Side-chain swaps in a nanobody against a GyrI-like protein

The target is a GyrI-like domain-containing protein from Blautia, and the sequence used may be one domain of it. The site combines helices and strands bearing aromatic and aliphatic side chains with loops rich in polar and acidic ones.

Target sequence: MTAERRIVPLCFGPGWPEVPQAWGWHVRIIYLPPATIAASHYIGDDPELHANALIDNFVKERALEKVKPDLRCFGFNHPNPVDETGYHGYEAWVTIPADLEIPAPLEKKQFNGGLYAAHMISFGSFNEWDAFLEWIMKNKKYEFAGDLQDQEHMCGLMEEHLNFYNHIAHDVDLDHLQLDLLMPIRERKDNQNRDVGGG

Starting nanobody (VHH): QVQLVESGGGLVQPGGRLRLSCAASGFTSIPFFMQWYRQSPGTERELVAAILSYGDRTDYGDSVKGRFTISRDNAKTTVYLEMNSLKPEDTATYYCSARSVHRAYWGRGTQVTVSS

Here is the predicted structure of the unmutated complex.
Amino acid sequence: MTAERRIVPLCFGPGWPEVPQAWGWHVRIIYLPPATIAASHYIGDDPELHANALIDNFVKERALEKVKPDLRCFGFNHPNPVDETGYHGYEAWVTIPADLEIPAPLEKKQFNGGLYAAHMISFGSFNEWDAFLEWIMKNKKYEFAGDLQDQEHMCGLMEEHLNFYNHIAHDVDLDHLQLDLLMPIRERKDNQNRDVGGG
Amino acid sequence: QVQLVESGGGLVQPGGRLRLSCAASGFTSIPFFMQWYRQSPGTERELVAAILSYGDRTDYGDSVKGRFTISRDNAKTTVYLEMNSLKPEDTATYYCSARSVHRAYWGRGTQVTVSS
Repeated sequence: MTAERRIVPLCFGPGWPEVPQAWGWHVRIIYLPPATIAASHYIGDDPELHANALIDNFVKERALEKVKPDLRCFGFNHPNPVDETGYHGYEAWVTIPADLEIPAPLEKKQFNGGLYAAHMISFGSFNEWDAFLEWIMKNKKYEFAGDLQDQEHMCGLMEEHLNFYNHIAHDVDLDHLQLDLLMPIRERKDNQNRDVGGG
Repeated sequence: QVQLVESGGGLVQPGGRLRLSCAASGFTSIPFFMQWYRQSPGTERELVAAILSYGDRTDYGDSVKGRFTISRDNAKTTVYLEMNSLKPEDTATYYCSARSVHRAYWGRGTQVTVSS
């Protein structure tokens, strides 16, 4: 009952029901371009609910899709939970035109973009982070490229809410919500001269 | 269930060396990040060093670069902080931290005192 009332998406949250994986397990290599973003940050109970509500209201009130039709929405824990209570922080982003004035308490920030590994999940399948992190650790071509000192922003680990605008505009069922799990990556430096005959 | 237990702290003279250990247990999968933090009375916790659980990627706070080395044991559950050329300003409680995407975990800390 109480867990069913929590509005998603809850990234990194314990307690979500297991959702059978109906899709093949895939990782894509994508480039995220630099972007100006409006950020909403909340620390407390249900921080995803509060942070996302501010973003949703901003998008709707400004008709942001009319001035930024390619808008994208991201999120991450800031900070992570430290106990079983679930008390933590969450930061939600929406991309905006660089010159758009935004209202308090939203903050305008710059996202530098870069190369990412992306793994799509259905909403609720957040346990797939564990396999995704194992994948990058065993990957022979790519390695994790997040800033190890940037703990407040999960060292660059985040999620994207796919089809974000249409979901908020049409009250789409959570069972149909899809997310990309995202990690910053780079090519490994162990690419040596591949002409093994030229010893 | 999950535990991080620091050890190796103590009293040492300036210019001395210490090796801190962090034994991790109770994880169902290896945490992605392992870190050392420190805190002196009246200050905020400061990141000292970080290491990825599988790779050679490390990073250090500016005040300890070149003097401290973070490493891990391939026995899979222990992280070390090798501390050389210790200074009085390194006096602090040192905390081990482990992070999964779902939660951050902290040890109880170990005291390092560098007497001047």

Residues are numbered sequentially along each chain, not by an antibody scheme. All structures and effects described here come from computation, and none has been measured in an experiment. Each round makes one swap in the incumbent, the best design so far.

Round 1. Problem: The binder's S100, in CDR3, hydrogen-bonds through its backbone to target N80. What does S100→L do? Solution: The variant is predicted to bind worse, so serine stays. Leucine only grazes N80, the hydrogen bond is gone, and the packing of binder F32 and F33 shifts. The larger side chain may push the backbone out of bonding position.

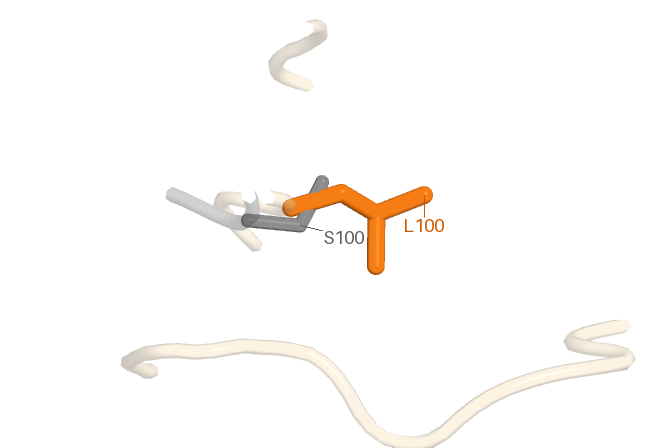
S100→L, with the old side chain gray and the new one orange; target residues, blue in close-ups, are too distant to be drawn here. The close-ups each come from a single predicted structure, whose polar contacts are dashed; only those that persist from model to model count as bonds in the text.

Round 2. Problem: In CDR2, the binder's D59 rests against target L148 and Q149, hydrogen-bonds to Q149, and lies near the like-charged D147. How does D59→T fare? Solution: The modelled interaction gets weaker, and aspartate is retained. Threonine keeps the packing and the hydrogen bond while removing the apparent repulsion, so these contacts do not explain the result.

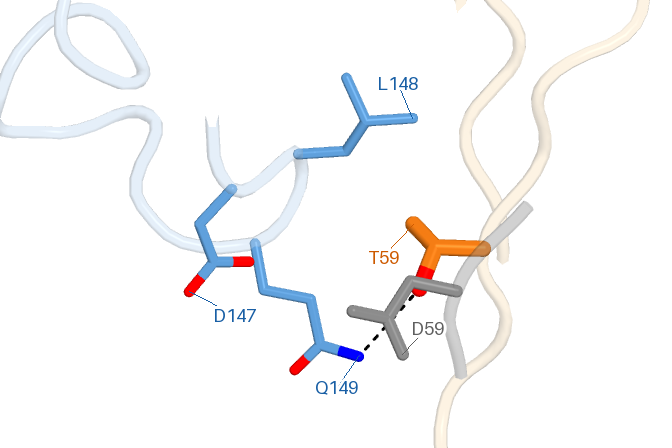
D59→T beside target D147, L148 and Q149.

Round 3. Problem: The binder's L52, in CDR2, sits against target F144 and L148. What follows from L52→T? Solution: This is expected to be a much weaker binder, and the swap is dropped. The variant cannot be placed reliably on the target. Threonine is probably too short and polar to cover this hydrophobic patch.

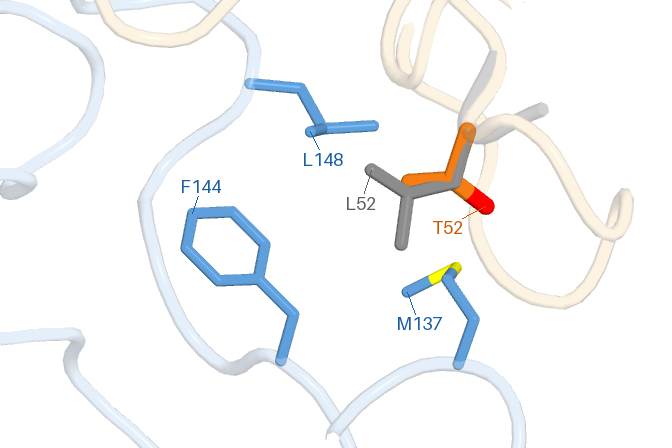
L52→T laid onto the earlier design's pose, with target M137, F144 and L148.

Round 4. Problem: In CDR1, the binder's S29 makes only glancing contact with target D130. What is the effect of S29→K? Solution: The swap is computed to be unfavorable and is not kept. Lysine lies against D130 without forming a salt bridge, while binder F32 loses target I136, and binder F33 trades target F144 and L157 for Q151. Disturbed aromatic packing may outweigh any attraction between the opposite charges.

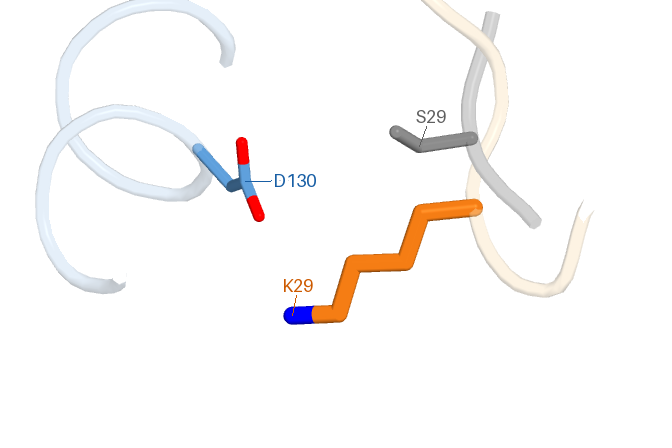
S29→K next to target D130.

Round 5. Problem: The binder's A104, in CDR3, shares a backbone-to-backbone hydrogen bond with target P81. What happens with A104→T? Solution: The modelled interaction gets much stronger, and this variant becomes the incumbent. Threonine preserves the bond to P81 and adds one to target N80. Its hydroxyl likely gives an already positioned backbone a second anchor, with no contact lost elsewhere.

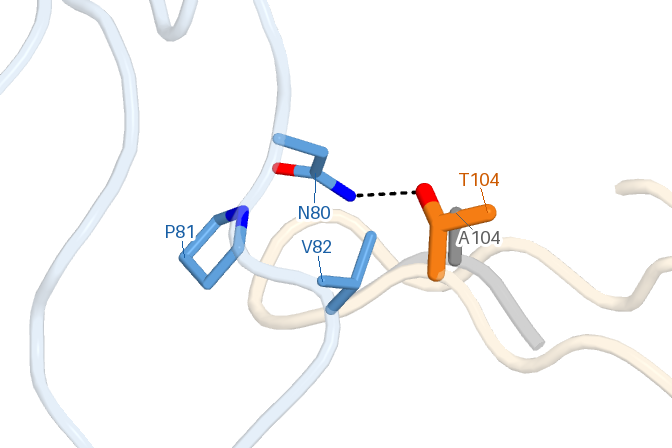
A104→T with target N80, P81 and V82.

Round 6. Problem: The binder's D56, in CDR2, has no consistent contact with the target. What does D56→Y bring? Solution: The variant is predicted to bind far worse, so the incumbent stands. Tyrosine merely brushes target M137, and binder F32 loses its contact with target F144. The ring may unsettle nearby packing, or the loop may need the aspartate, but the contacts leave the size of the loss unexplained.

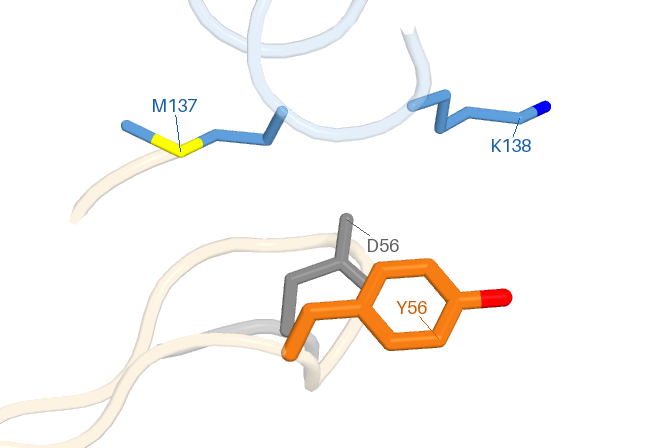
D56→Y near target M137 and K138, with the old binder laid onto the new pose.

Round 7. Problem: In CDR2, the binder's T58 just reaches target L148. How does T58→A compare with the incumbent? Solution: It is expected to be a weaker binder and is set aside. Alanine touches L148 just as lightly, and no contact is lost elsewhere. The interface offers no clear cause, though threonine's branched side chain may help hold CDR2 in shape.

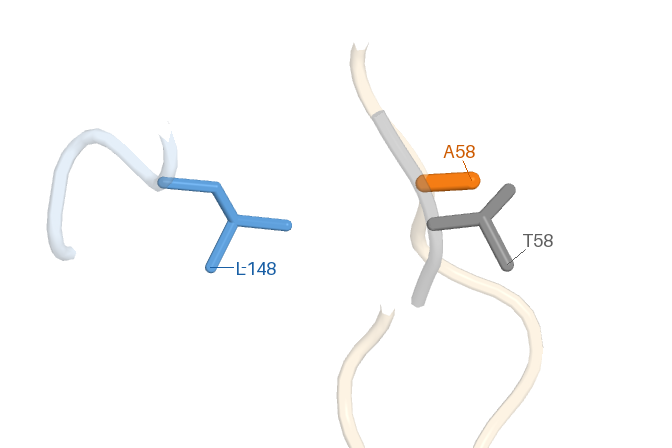
T58→A beside target L148.

Round 8. Problem: The binder's R103, in CDR3, lies along target V82 and D83, hydrogen-bonds to the V82 backbone, and forms a salt bridge with target E84. What comes of R103→G? Solution: The swap is computed to be strongly unfavorable, and arginine stays. Glycine only skims target N80 and P81, and binder F32 and F33 also shed some packing. Losing a long, positive side chain suited to this acidic loop is the likely cause, perhaps compounded by glycine's flexibility.

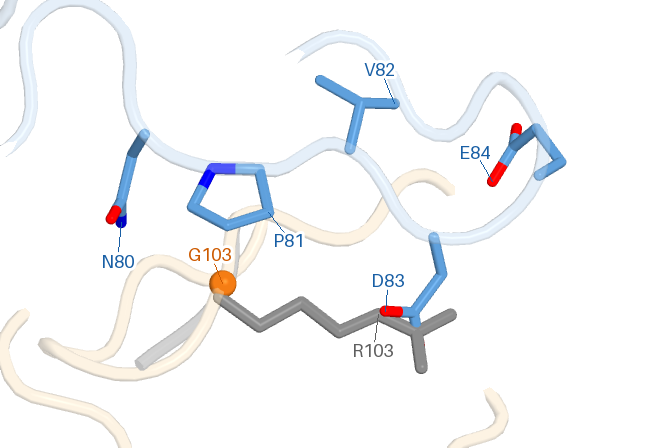
R103→G with target N80, P81, V82, D83 and E84.

Round 9. Problem: The binder's S53, in CDR2, is in marginal contact with target M137. What does S53→F change? Solution: The modelled interaction gets weaker, so serine remains. Phenylalanine finds no steady partner on the target, binder Q35 stops packing against target Q151, and the contacts of binder F32 and F33 shift. The ring seems to disturb its surroundings without contributing a contact of its own.

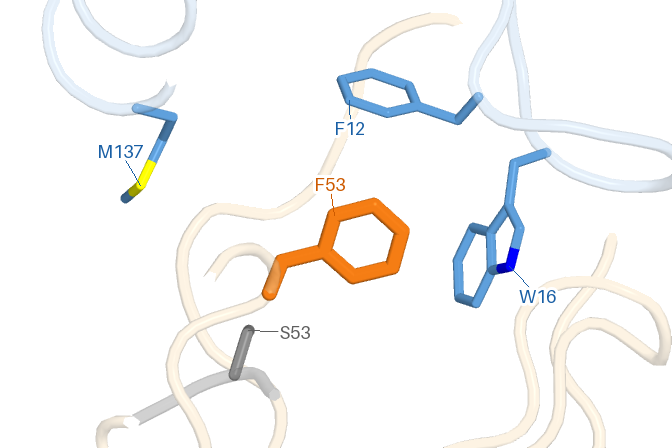
S53→F with target F12, W16 and M137.

Round 10. Problem: In the incumbent, CDR2 residue L52 touches target M137, F144 and L148. How does L52→M turn out? Solution: The variant is predicted to bind much worse and is discarded. Methionine reaches M137 and F144 but not L148, while binder F32 loses target I136 and binder F33 loses target L157. Taken with the threonine result, this suggests that the patch needs leucine's particular size and branching as well as its hydrophobicity.

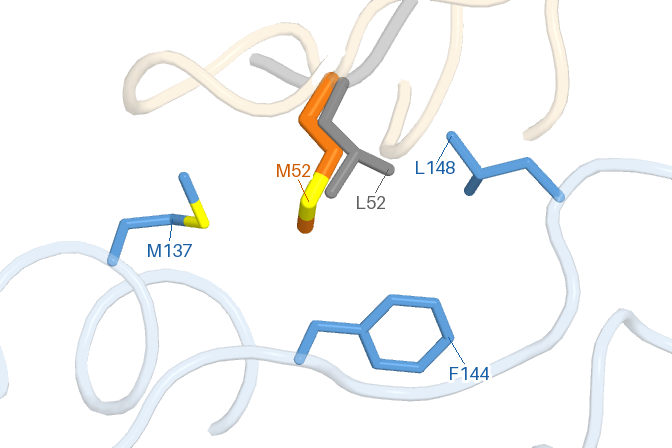
L52→M among target M137, F144 and L148.

Round 11. Problem: The binder's R57, in CDR2, hydrogen-bonds to the backbone of target F144 and G146 and leans on L148, close to the target's positively charged R186. What is the result of R57→V? Solution: A far weaker binder is expected, and the incumbent is unchanged. No dependable binding pose emerges. Valine's short side chain cannot donate hydrogen bonds, and their loss probably matters more than relief from the neighboring like charge.

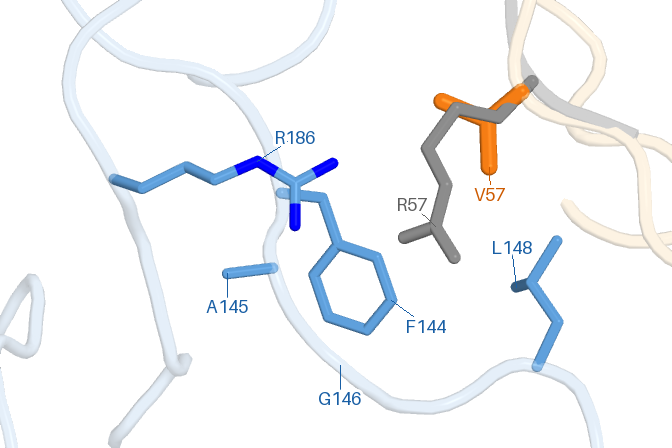
R57→V laid onto the earlier design's pose, with target F144, A145, G146, L148 and R186.

Round 12. Problem: The binder's R57 still bonds to the target backbone at F144 and G146 and rests on L148. What does R57→W do there? Solution: The swap is computed to be highly unfavorable, so arginine is kept. The binder's placement is again uncertain. Tryptophan offers bulk and one donor on a rigid ring, so both swaps here point to a need for arginine's flexible reach and multiple donors.

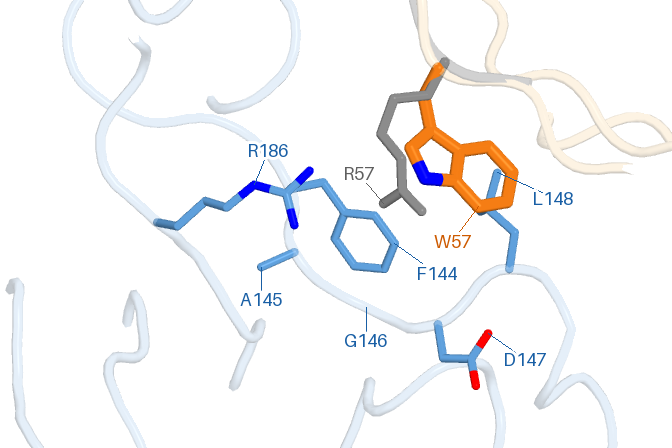
R57→W laid onto the earlier design's pose, with target F144 through L148 and R186.

Round 13. Problem: In CDR1, the binder's F33 nestles against target F144, L148, C155 and L157. Where does F33→R lead? Solution: The variant is predicted to bind about as well as the incumbent, which stays in place. Arginine makes no lasting target contact, and the nanobody adopts a different pose. The tie therefore probably reflects another way of docking and is no evidence that arginine suits the hydrophobic patch.

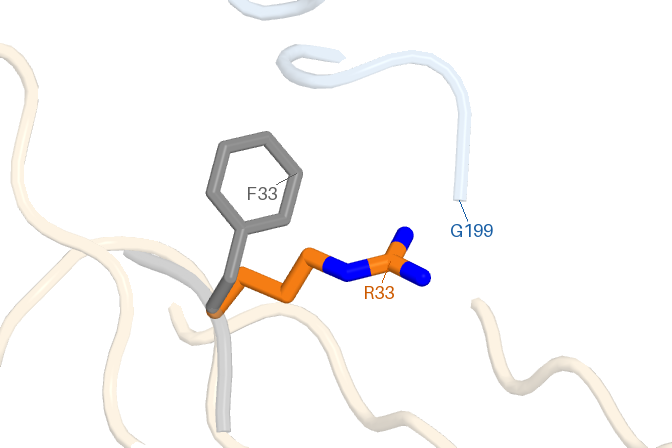
F33→R and target G199, with the old binder laid onto the new pose.

Round 14. Problem: The binder's R99, in CDR3, lies against target Q151 and hydrogen-bonds to both its side chain and its backbone. How does R99→F fare? Solution: The variant is expected to be a stronger binder and becomes the incumbent. Phenylalanine contacts target Q151 and M154, and the binder's framework residue Y37 gains a hydrogen bond to Q151. Nearby packing rearranges, with binder F33 and L52 leaving target F144. The ring plausibly adds nonpolar contact while Y37 takes over part of arginine's polar role.

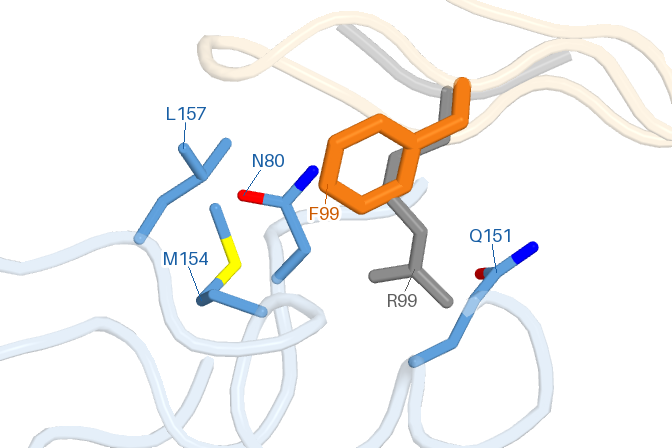
R99→F with target N80, Q151, M154 and L157.

Round 15. Problem: The incumbent's R103, in CDR3, contacts target V82 and D83, with a hydrogen bond to the V82 backbone and a salt bridge to E84. What happens with R103→P? Solution: The modelled interaction gets far weaker, and the swap is rejected. Proline sits against target P81 and V82, but both polar links vanish, as does a hydrogen bond from binder H102 to target D130. As with glycine, the missing charge and donors are the likely cost.

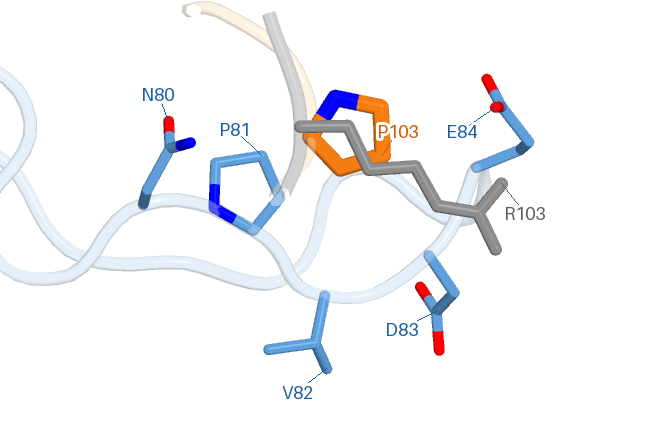
R103→P alongside target N80, P81, V82, D83 and E84.

The best design overall carries A104→T + R99→F and is predicted to bind far better than the start, with a confidently modelled interface.

Final nanobody: QVQLVESGGGLVQPGGRLRLSCAASGFTSIPFFMQWYRQSPGTERELVAAILSYGDRTDYGDSVKGRFTISRDNAKTTVYLEMNSLKPEDTATYYCSAFSVHRTYWGRGTQVTVSS

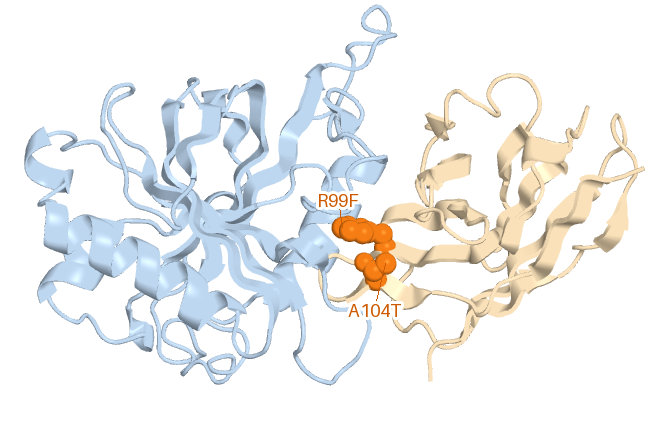
The final complex, with the target pale blue, the binder pale orange, and the side chains from A104→T + R99→F as orange spheres.

What does this target want from a binder? The predictions favor a hydrophobic center with well-placed polar anchors. Binder F32, F33, L52, Y54 and V101 cover the surface formed by target W129, L133, M137, F144, L148, M154 and L157. At binder position 52, leucine is preferred to both threonine and methionine. At 99, phenylalanine against target Q151 and M154 is preferred to arginine, with binder Q35 and Y37 supplying hydrogen bonds to Q151.

The favored anchors on the binder are arginine at 57 for the target backbone at F144 and G146, arginine at 103 for the target's acidic loop around E84, and threonine at 104 for target N80 and P81. The predictions argue against replacing either arginine, or removing the charge of binder R57 or D59 merely because a like charge is near. They also disfavor the larger side chains tried at binder positions 29, 53, 56 and 100, and trimming T58 to alanine, so a side chain with little target contact is not necessarily free to change.